Student: What surface does this minibinder cover on its target, bacterial DNA phosphorothioation-associated protein 4?

Target: MADRVRRPVEFDKMLNELRDEGIFKTYKDALVFAACLGKNRGKRVAFEKSGEPINLQIFSAEFDQMVLNCIAISENSEPEIMGKDREDEKVRIFEEYACGGLEILKNEFWDSRLGWESGLVNLILREEKEDKILTDITMLGD

Starting binder: SEEIIEAIEDVIEELIKLIEKKFSEDQAEELKEQLEKYLEEIKKEGYSPKQLVTIFLKLIYFGRIFFKR

Predicted complex (target, then binder):
Amino acid sequence: MADRVRRPVEFDKMLNELRDEGIFKTYKDALVFAACLGKNRGKRVAFEKSGEPINLQIFSAEFDQMVLNCIAISENSEPEIMGKDREDEKVRIFEEYACGGLEILKNEFWDSRLGWESGLVNLILREEKEDKILTDITMLGD
Amino acid sequence: SEEIIEAIEDVIEELIKLIEKKFSEDQAEELKEQLEKYLEEIKKEGYSPKQLVTIFLKLIYFGRIFFKR
Repeated sequence: MADRVRRPVEFDKMLNELRDEGIFKTYKDALVFAACLGKNRGKRVAFEKSGEPINLQIFSAEFDQMVLNCIAISENSEPEIMGKDREDEKVRIFEEYACGGLEILKNEFWDSRLGWESGLVNLILREEKEDKILTDITMLGD
Repeated sequence: SEEIIEAIEDVIEELIKLIEKKFSEDQAEELKEQLEKYLEEIKKEGYSPKQLVTIFLKLIYFGRIFFKR
């Protein structure tokens, strides 16, 4: 049974910068955001080398758990993946989508000269381009 | 900062409306309570404007994943 969430070691410096510059309060916040971004863009990336793993209990917030379950169910289309005996698989799916999201952040923003604040503005503008944000959520149910 | 929090409130309200439409009464109430608790946490935790923007975007992405076919 998984008791830790891994993070790709090659992103340790970027994660430190994101926290130090105040973009995310914690590494957990950055990973949850990255997983949502990665899943939205369809980017799932396996990795072998981890930096210091994060205790799974740090993801104990009810919304964090909603995200883990949401991504896993969407990936497999199997409600049983929400079961206690599938925790390892849910964490692996989450880690790999988080890795994908971190690659997006690196390629689009960290390697550029725009800076993280400009990167966030660009993400907002992209989401606004796809209509009103609140209306988009309600229309996804179609 | 207050404008971002209002946007976050609006997103959470829309997610709750979608949840109430798509789920049974018992399931919808549980998910609604989790989202309302999260909103209270966001207001109390003292997030910076930059952090609130990441929370807003995360909620938008979550809604798209959660309700996507």

Tutor: A mostly helical patch, with a hydrophobic middle around the target's F33 and F63 and charged residues along its rim. The binder lays its third helix across it. All structures and outcomes here are computed predictions, not measurements.

Student: Call the best design so far the template. The first replacements are D10N, Y38L and Y61M. D10 has no steady contact, Y38 touches target F63, and Y61 lies against target F33, C36 and L37, hydrogen-bonding to N40 and E127. Better or worse?

Tutor: Far worse in predicted binding, with no reliable placement on the target. Losing Y61's ring and hydroxyl is a plausible cause, though the replacements aren't separated.

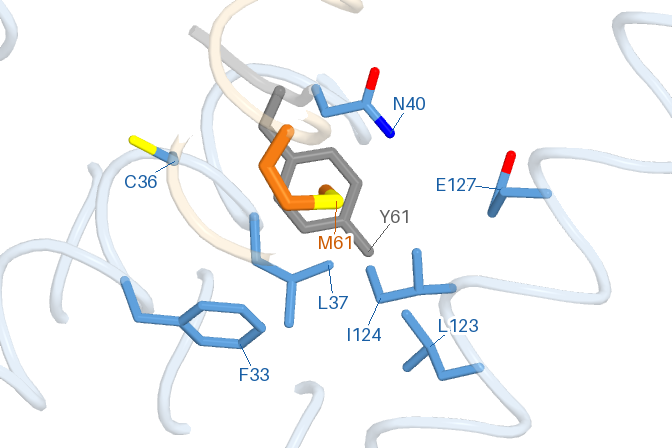
Y61M near target F33, N40 and E127, with the old side chain gray, the new one orange and target residues blue. Throughout, dashed lines are the polar contacts of just the one model drawn; a bond that most other predictions lack is treated as absent in the text.

Student: Would Y38F, K58R and Y61L bind any differently? K58 rests on target F33 and F63.

Tutor: Yes, more weakly, by prediction, and the binder shifts. F38 keeps its contact and R58 gains a salt bridge to target D29, but L61 loses the hydrogen bond to target E127, which may outweigh that gain.

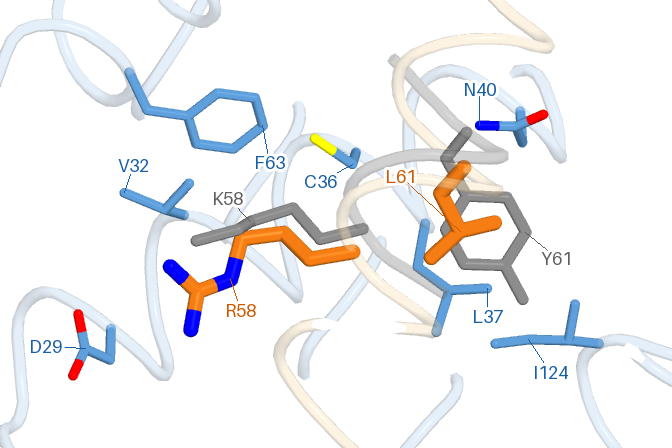
Y61L and K58R with target D29, L37, N40 and F63.

Student: Any penalty from L31K, L57A and R69Q? L31 grazes target M66, L57 sits against target F33, L123 and I124, and R69 has no steady partner.

Tutor: Yes, a large predicted penalty. The binder shifts, with K31 on target M66 and Q69 on target S74. A57 still touches target F33 and I124, but probably underfills that hydrophobic space.

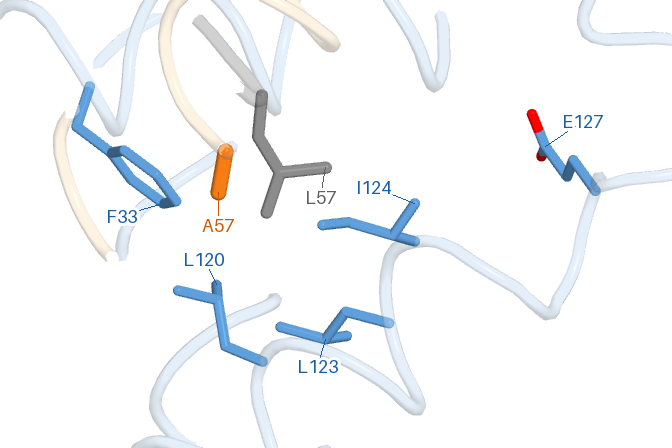
L57A among target F33, L120, L123 and I124.

Student: T54 nestles among target I23, F24, F33 and L120. Does T54A bind better or worse?

Tutor: Worse than the template, in the model. Alanine keeps only target F24, so lost packing may explain it, at least in this background.

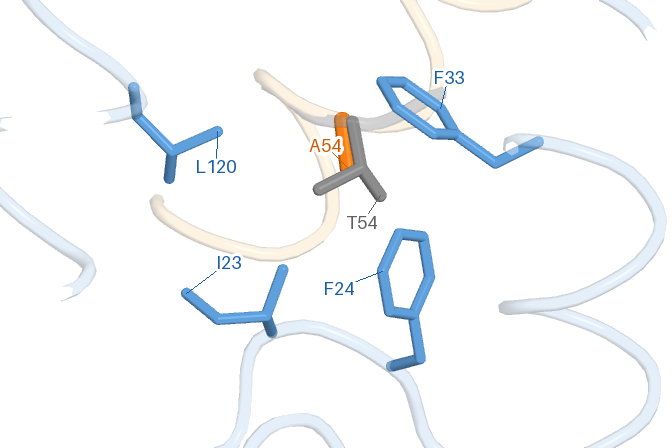
T54A with target I23, F24, F33 and L120.

Student: Does I65K change anything? I65 touches target C36, K39 and C70.

Tutor: Yes, binding is predicted to weaken. Lysine leaves both cysteines and lies by target K39 and N40. It likely trades hydrophobic packing for an awkward positive neighbor.

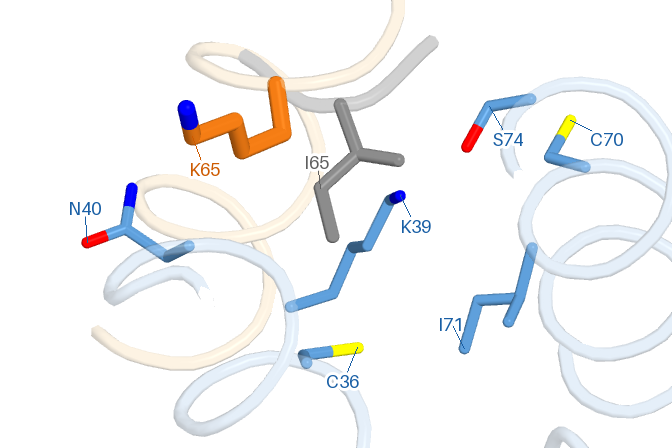
I65K near target C36, K39, N40 and C70.

Student: Any cost to V11A, E45D and L57N? V11 touches target L134, and E45 forms a salt bridge with target K25.

Tutor: None predicted, and no bonus either. But the binder sits differently: A11 and D45 lose their contacts, and N57 meets target L134 and M139. That says little about whether asparagine suits the original site.

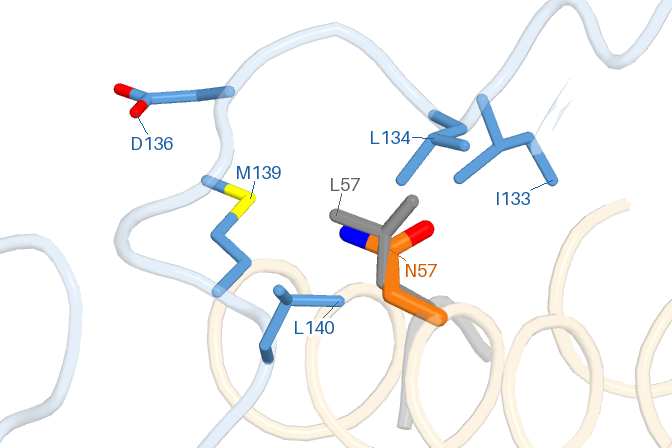
L57N with target L134 and M139, the old binder overlaid on the new pose.

Student: Better or worse with Y47H, F56W and L57Y? Y47 leans on target K25, while F56 has no steady contact.

Tutor: Far worse, as computed. H47 stays on target K25, W56 brushes target I124, and Y57 touches target F33 and I124. The binder shifts, perhaps because the larger rings crowd the interface.

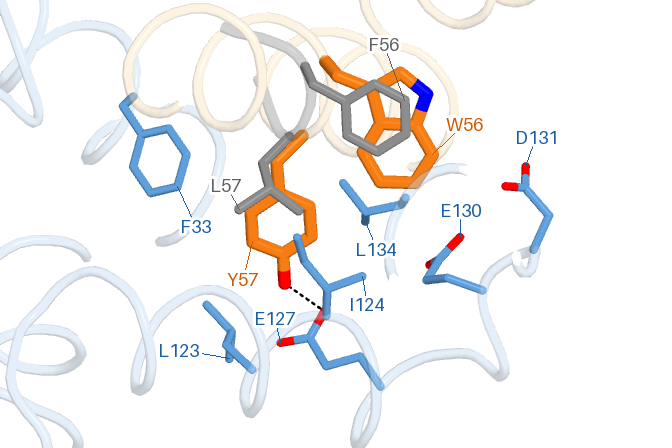
L57Y and F56W near target F33, I124 and E127.

Student: Would R69Q alone, at the unengaged end of the binder, make a difference?

Tutor: Essentially none is predicted. Glutamine finds no steady partner either, so the template stays.

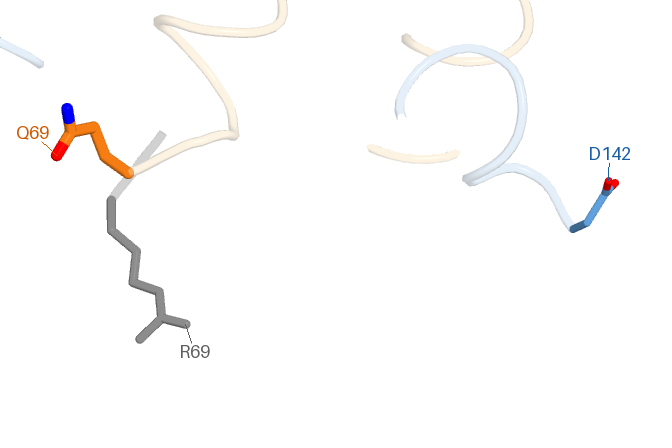
R69Q with target D142.

Student: Any penalty from Q34A, T54A and F62L? Q34 touches target E62 and M66, and F62 lies against target F63, M66, V67 and C70.

Tutor: Neither penalty nor bonus is predicted. A34 and L62 both lose target M66, and A54 holds target F24 and F33. Since T54A hurts alone, effects may be offsetting each other.

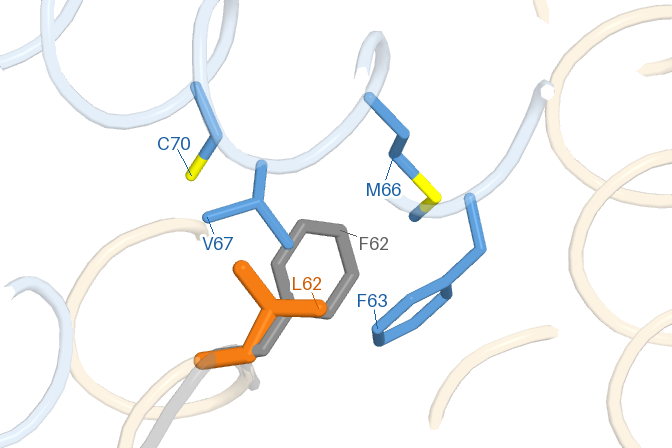
F62L with target F63, M66, V67 and C70.

Student: How do E14Y, Q51L and L57I compare? E14 touches target L134, and Q51 hydrogen-bonds to the backbone of target G22 beside F24 and K25.

Tutor: Predicted binding is far worse. The binder moves, and none of the new residues makes steady contact. Leucine cannot supply Q51's side-chain hydrogen bond, and isoleucine branches differently from leucine, so either could contribute.

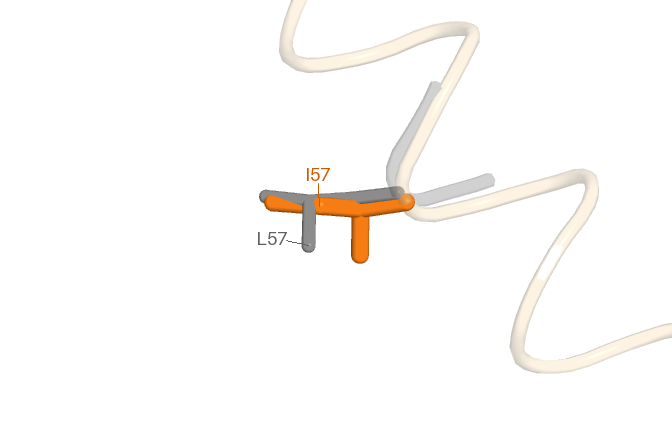
L57I, with the old binder overlaid on the new pose.

Student: Would L31N, F56K and R69Q bind differently? Of the old residues, only L31 even grazes the target, at M66.

Tutor: Yes, more strongly in the prediction, and this becomes the template. N31 settles against target M66, K56 lightly touches target E128, and Q69 meets target I73 and S74. Polar side chains may suit these edge positions, but no single replacement earns the credit, and R69Q alone is neutral.

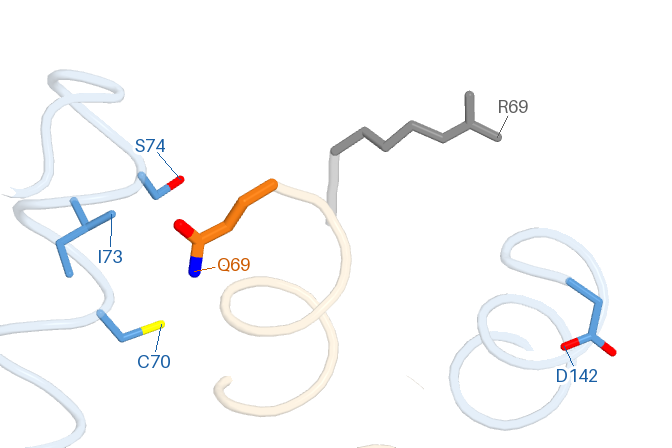
R69Q near target C70, I73 and S74.

Student: Any penalty from N31Y, F62S and Q69F, given those new contacts and F62's hydrophobic neighbors?

Tutor: Yes, the model gives a penalty. Y31 keeps target M66, F69 loses contact, and S62 only skims target C36, F63 and V67. Small, polar serine probably leaves that patch poorly covered.

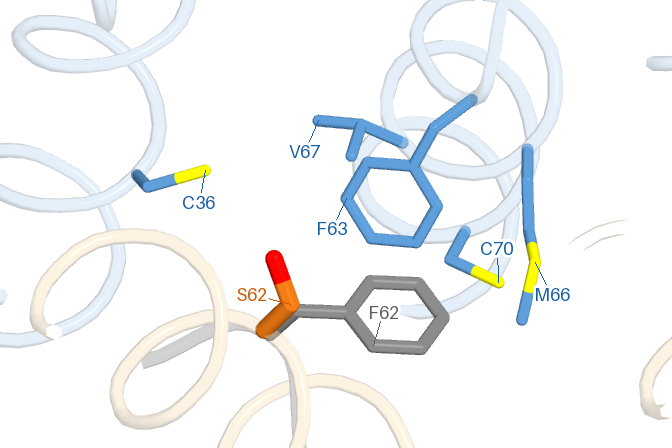
F62S with target C36, F63, M66, V67 and C70.

Student: L15 has no steady target contact. Is L15T better or worse?

Tutor: Worse, by prediction. Threonine makes no contact either, yet Y61 loses its backbone hydrogen bond to target N40. The effect looks indirect, perhaps through packing between the binder's own helices.

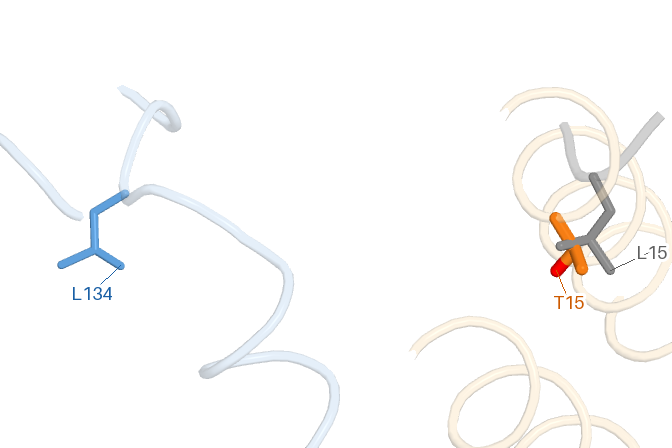
L15T with target L134.

Student: Does E33K matter? The binder's E33 also lacks a steady partner.

Tutor: Predicted binding is essentially unchanged. Lysine stays unengaged too, which would explain why reversing the charge does so little.

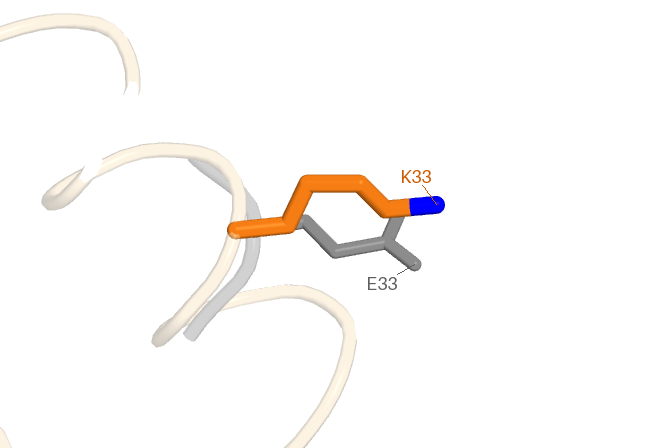
E33K on the binder's second helix.

Student: Any cost to T54A on this template, where T54 again touches target I23, F24, F33 and L120?

Tutor: No predicted cost, and no gain, so threonine stays. Alanine keeps both target phenylalanines here. Its effect seems to depend on the surrounding design.

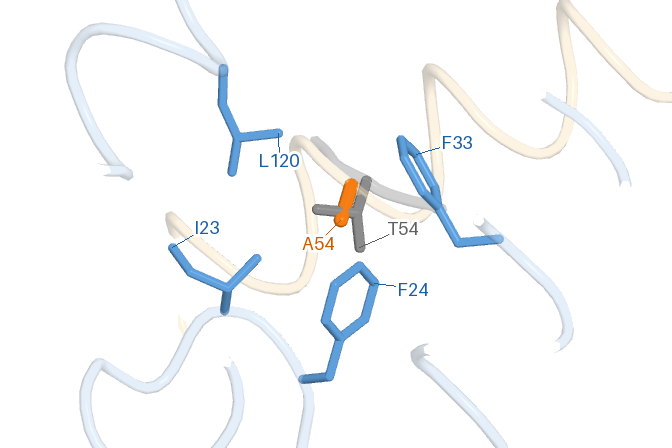
T54A beside target I23, F24, F33 and L120.

Student: K21 forms a salt bridge with target D142. Is K21N better or worse?

Tutor: Neither; the prediction is about the same, although the bridge disappears. A pairing at the target's chain end may be too exposed to contribute much.

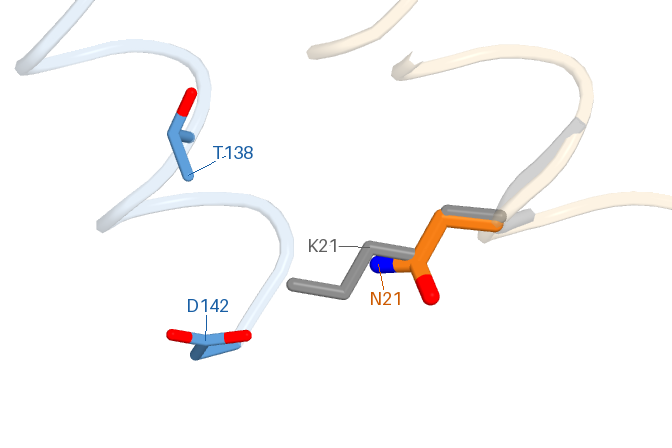
K21N near target T138 and D142.

Student: Would Q34A alone bind differently? Q34 lies against target E62 and M66.

Tutor: Yes, it is predicted to bind more strongly, and becomes the template. Alanine keeps target E62 and gives up M66, which the binder's F66 now touches. A small, helix-favoring residue may let the surfaces settle together. The same replacement brings no net gain alongside T54A and F62L on the starting binder.

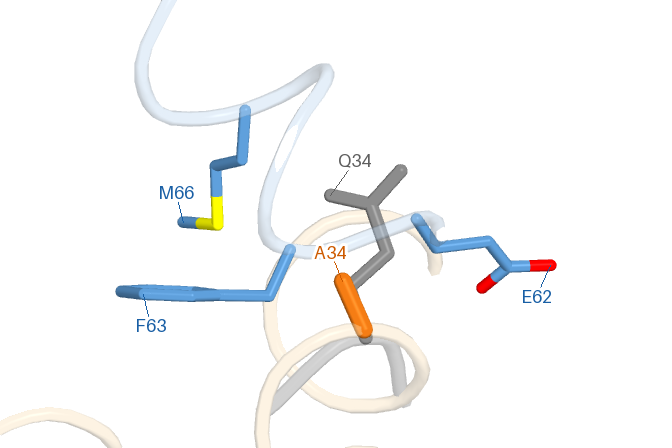
Q34A with target E62, F63 and M66.

Student: Any penalty from K68S, where lysine has no steady contact?

Tutor: None computed, and no bonus. Serine is equally unengaged, so lysine stays.

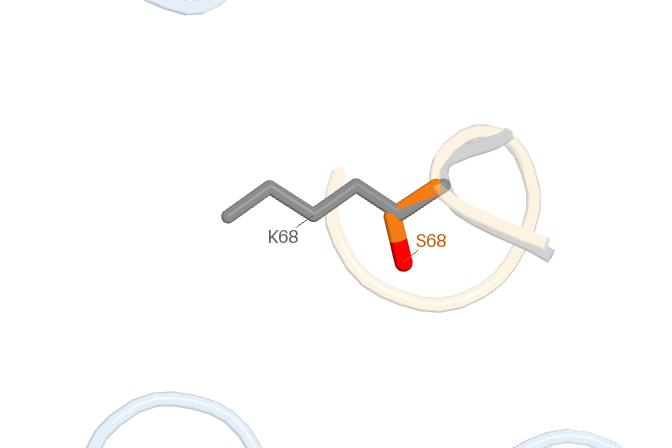
K68S near the end of the binder's third helix.

Student: Better or worse with G46N, P49K and F62L? G46 and P49 make no steady contact, while F62 covers target F63, M66, V67 and C70.

Tutor: Worse in the prediction. N46 grazes target K25, K49 stays free, and L62 loses target M66. F62L also appears in a neutral design, so the cause could instead be losing the glycine and proline that likely shape the turn into the third helix.

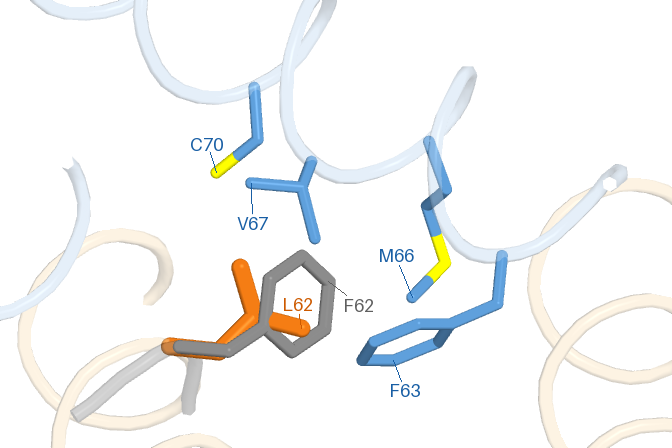
F62L beside target F63, M66, V67 and C70.

Student: Which design comes out best overall?

Tutor: The one carrying L31N, Q34A, F56K and R69Q. It is predicted to bind better than the start, with a confidently modelled interface.

Its sequence: SEEIIEAIEDVIEELIKLIEKKFSEDQAEENKEALEKYLEEIKKEGYSPKQLVTIKLKLIYFGRIFFKQ

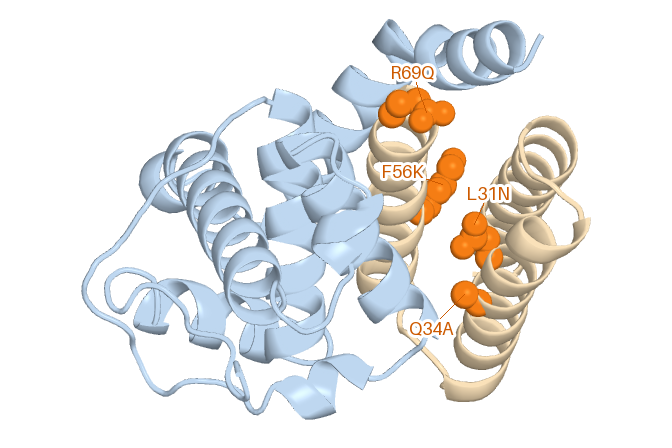
The final complex, with the target pale blue, the binder pale orange and the changed side chains as orange spheres.

Student: So what does this target want from a binder?

Tutor: The predictions favor a third helix that fills the hydrophobic middle: leucine at 57 against target F33 and I124, a large nonpolar residue at 62 against target F63 and V67, and isoleucine at 65 by target C36 and C70. They favor tyrosine at 61, combining packing with hydrogen bonds to target N40 and E127, and keeping Q51 by the target's G22 loop. Threonine is the safer choice at 54. Support for 51, 57, 61 and 62 comes only from combined replacements.

At the edges, they favor alanine at 34 and, as a group, polar residues at 31, 56 and 69, while 21, 33 and 68 tolerate the changes tried. They argue against lysine at 65, serine at 62, shrinking or enlarging 57, and threonine at 15, even though that position makes no steady contact with the target.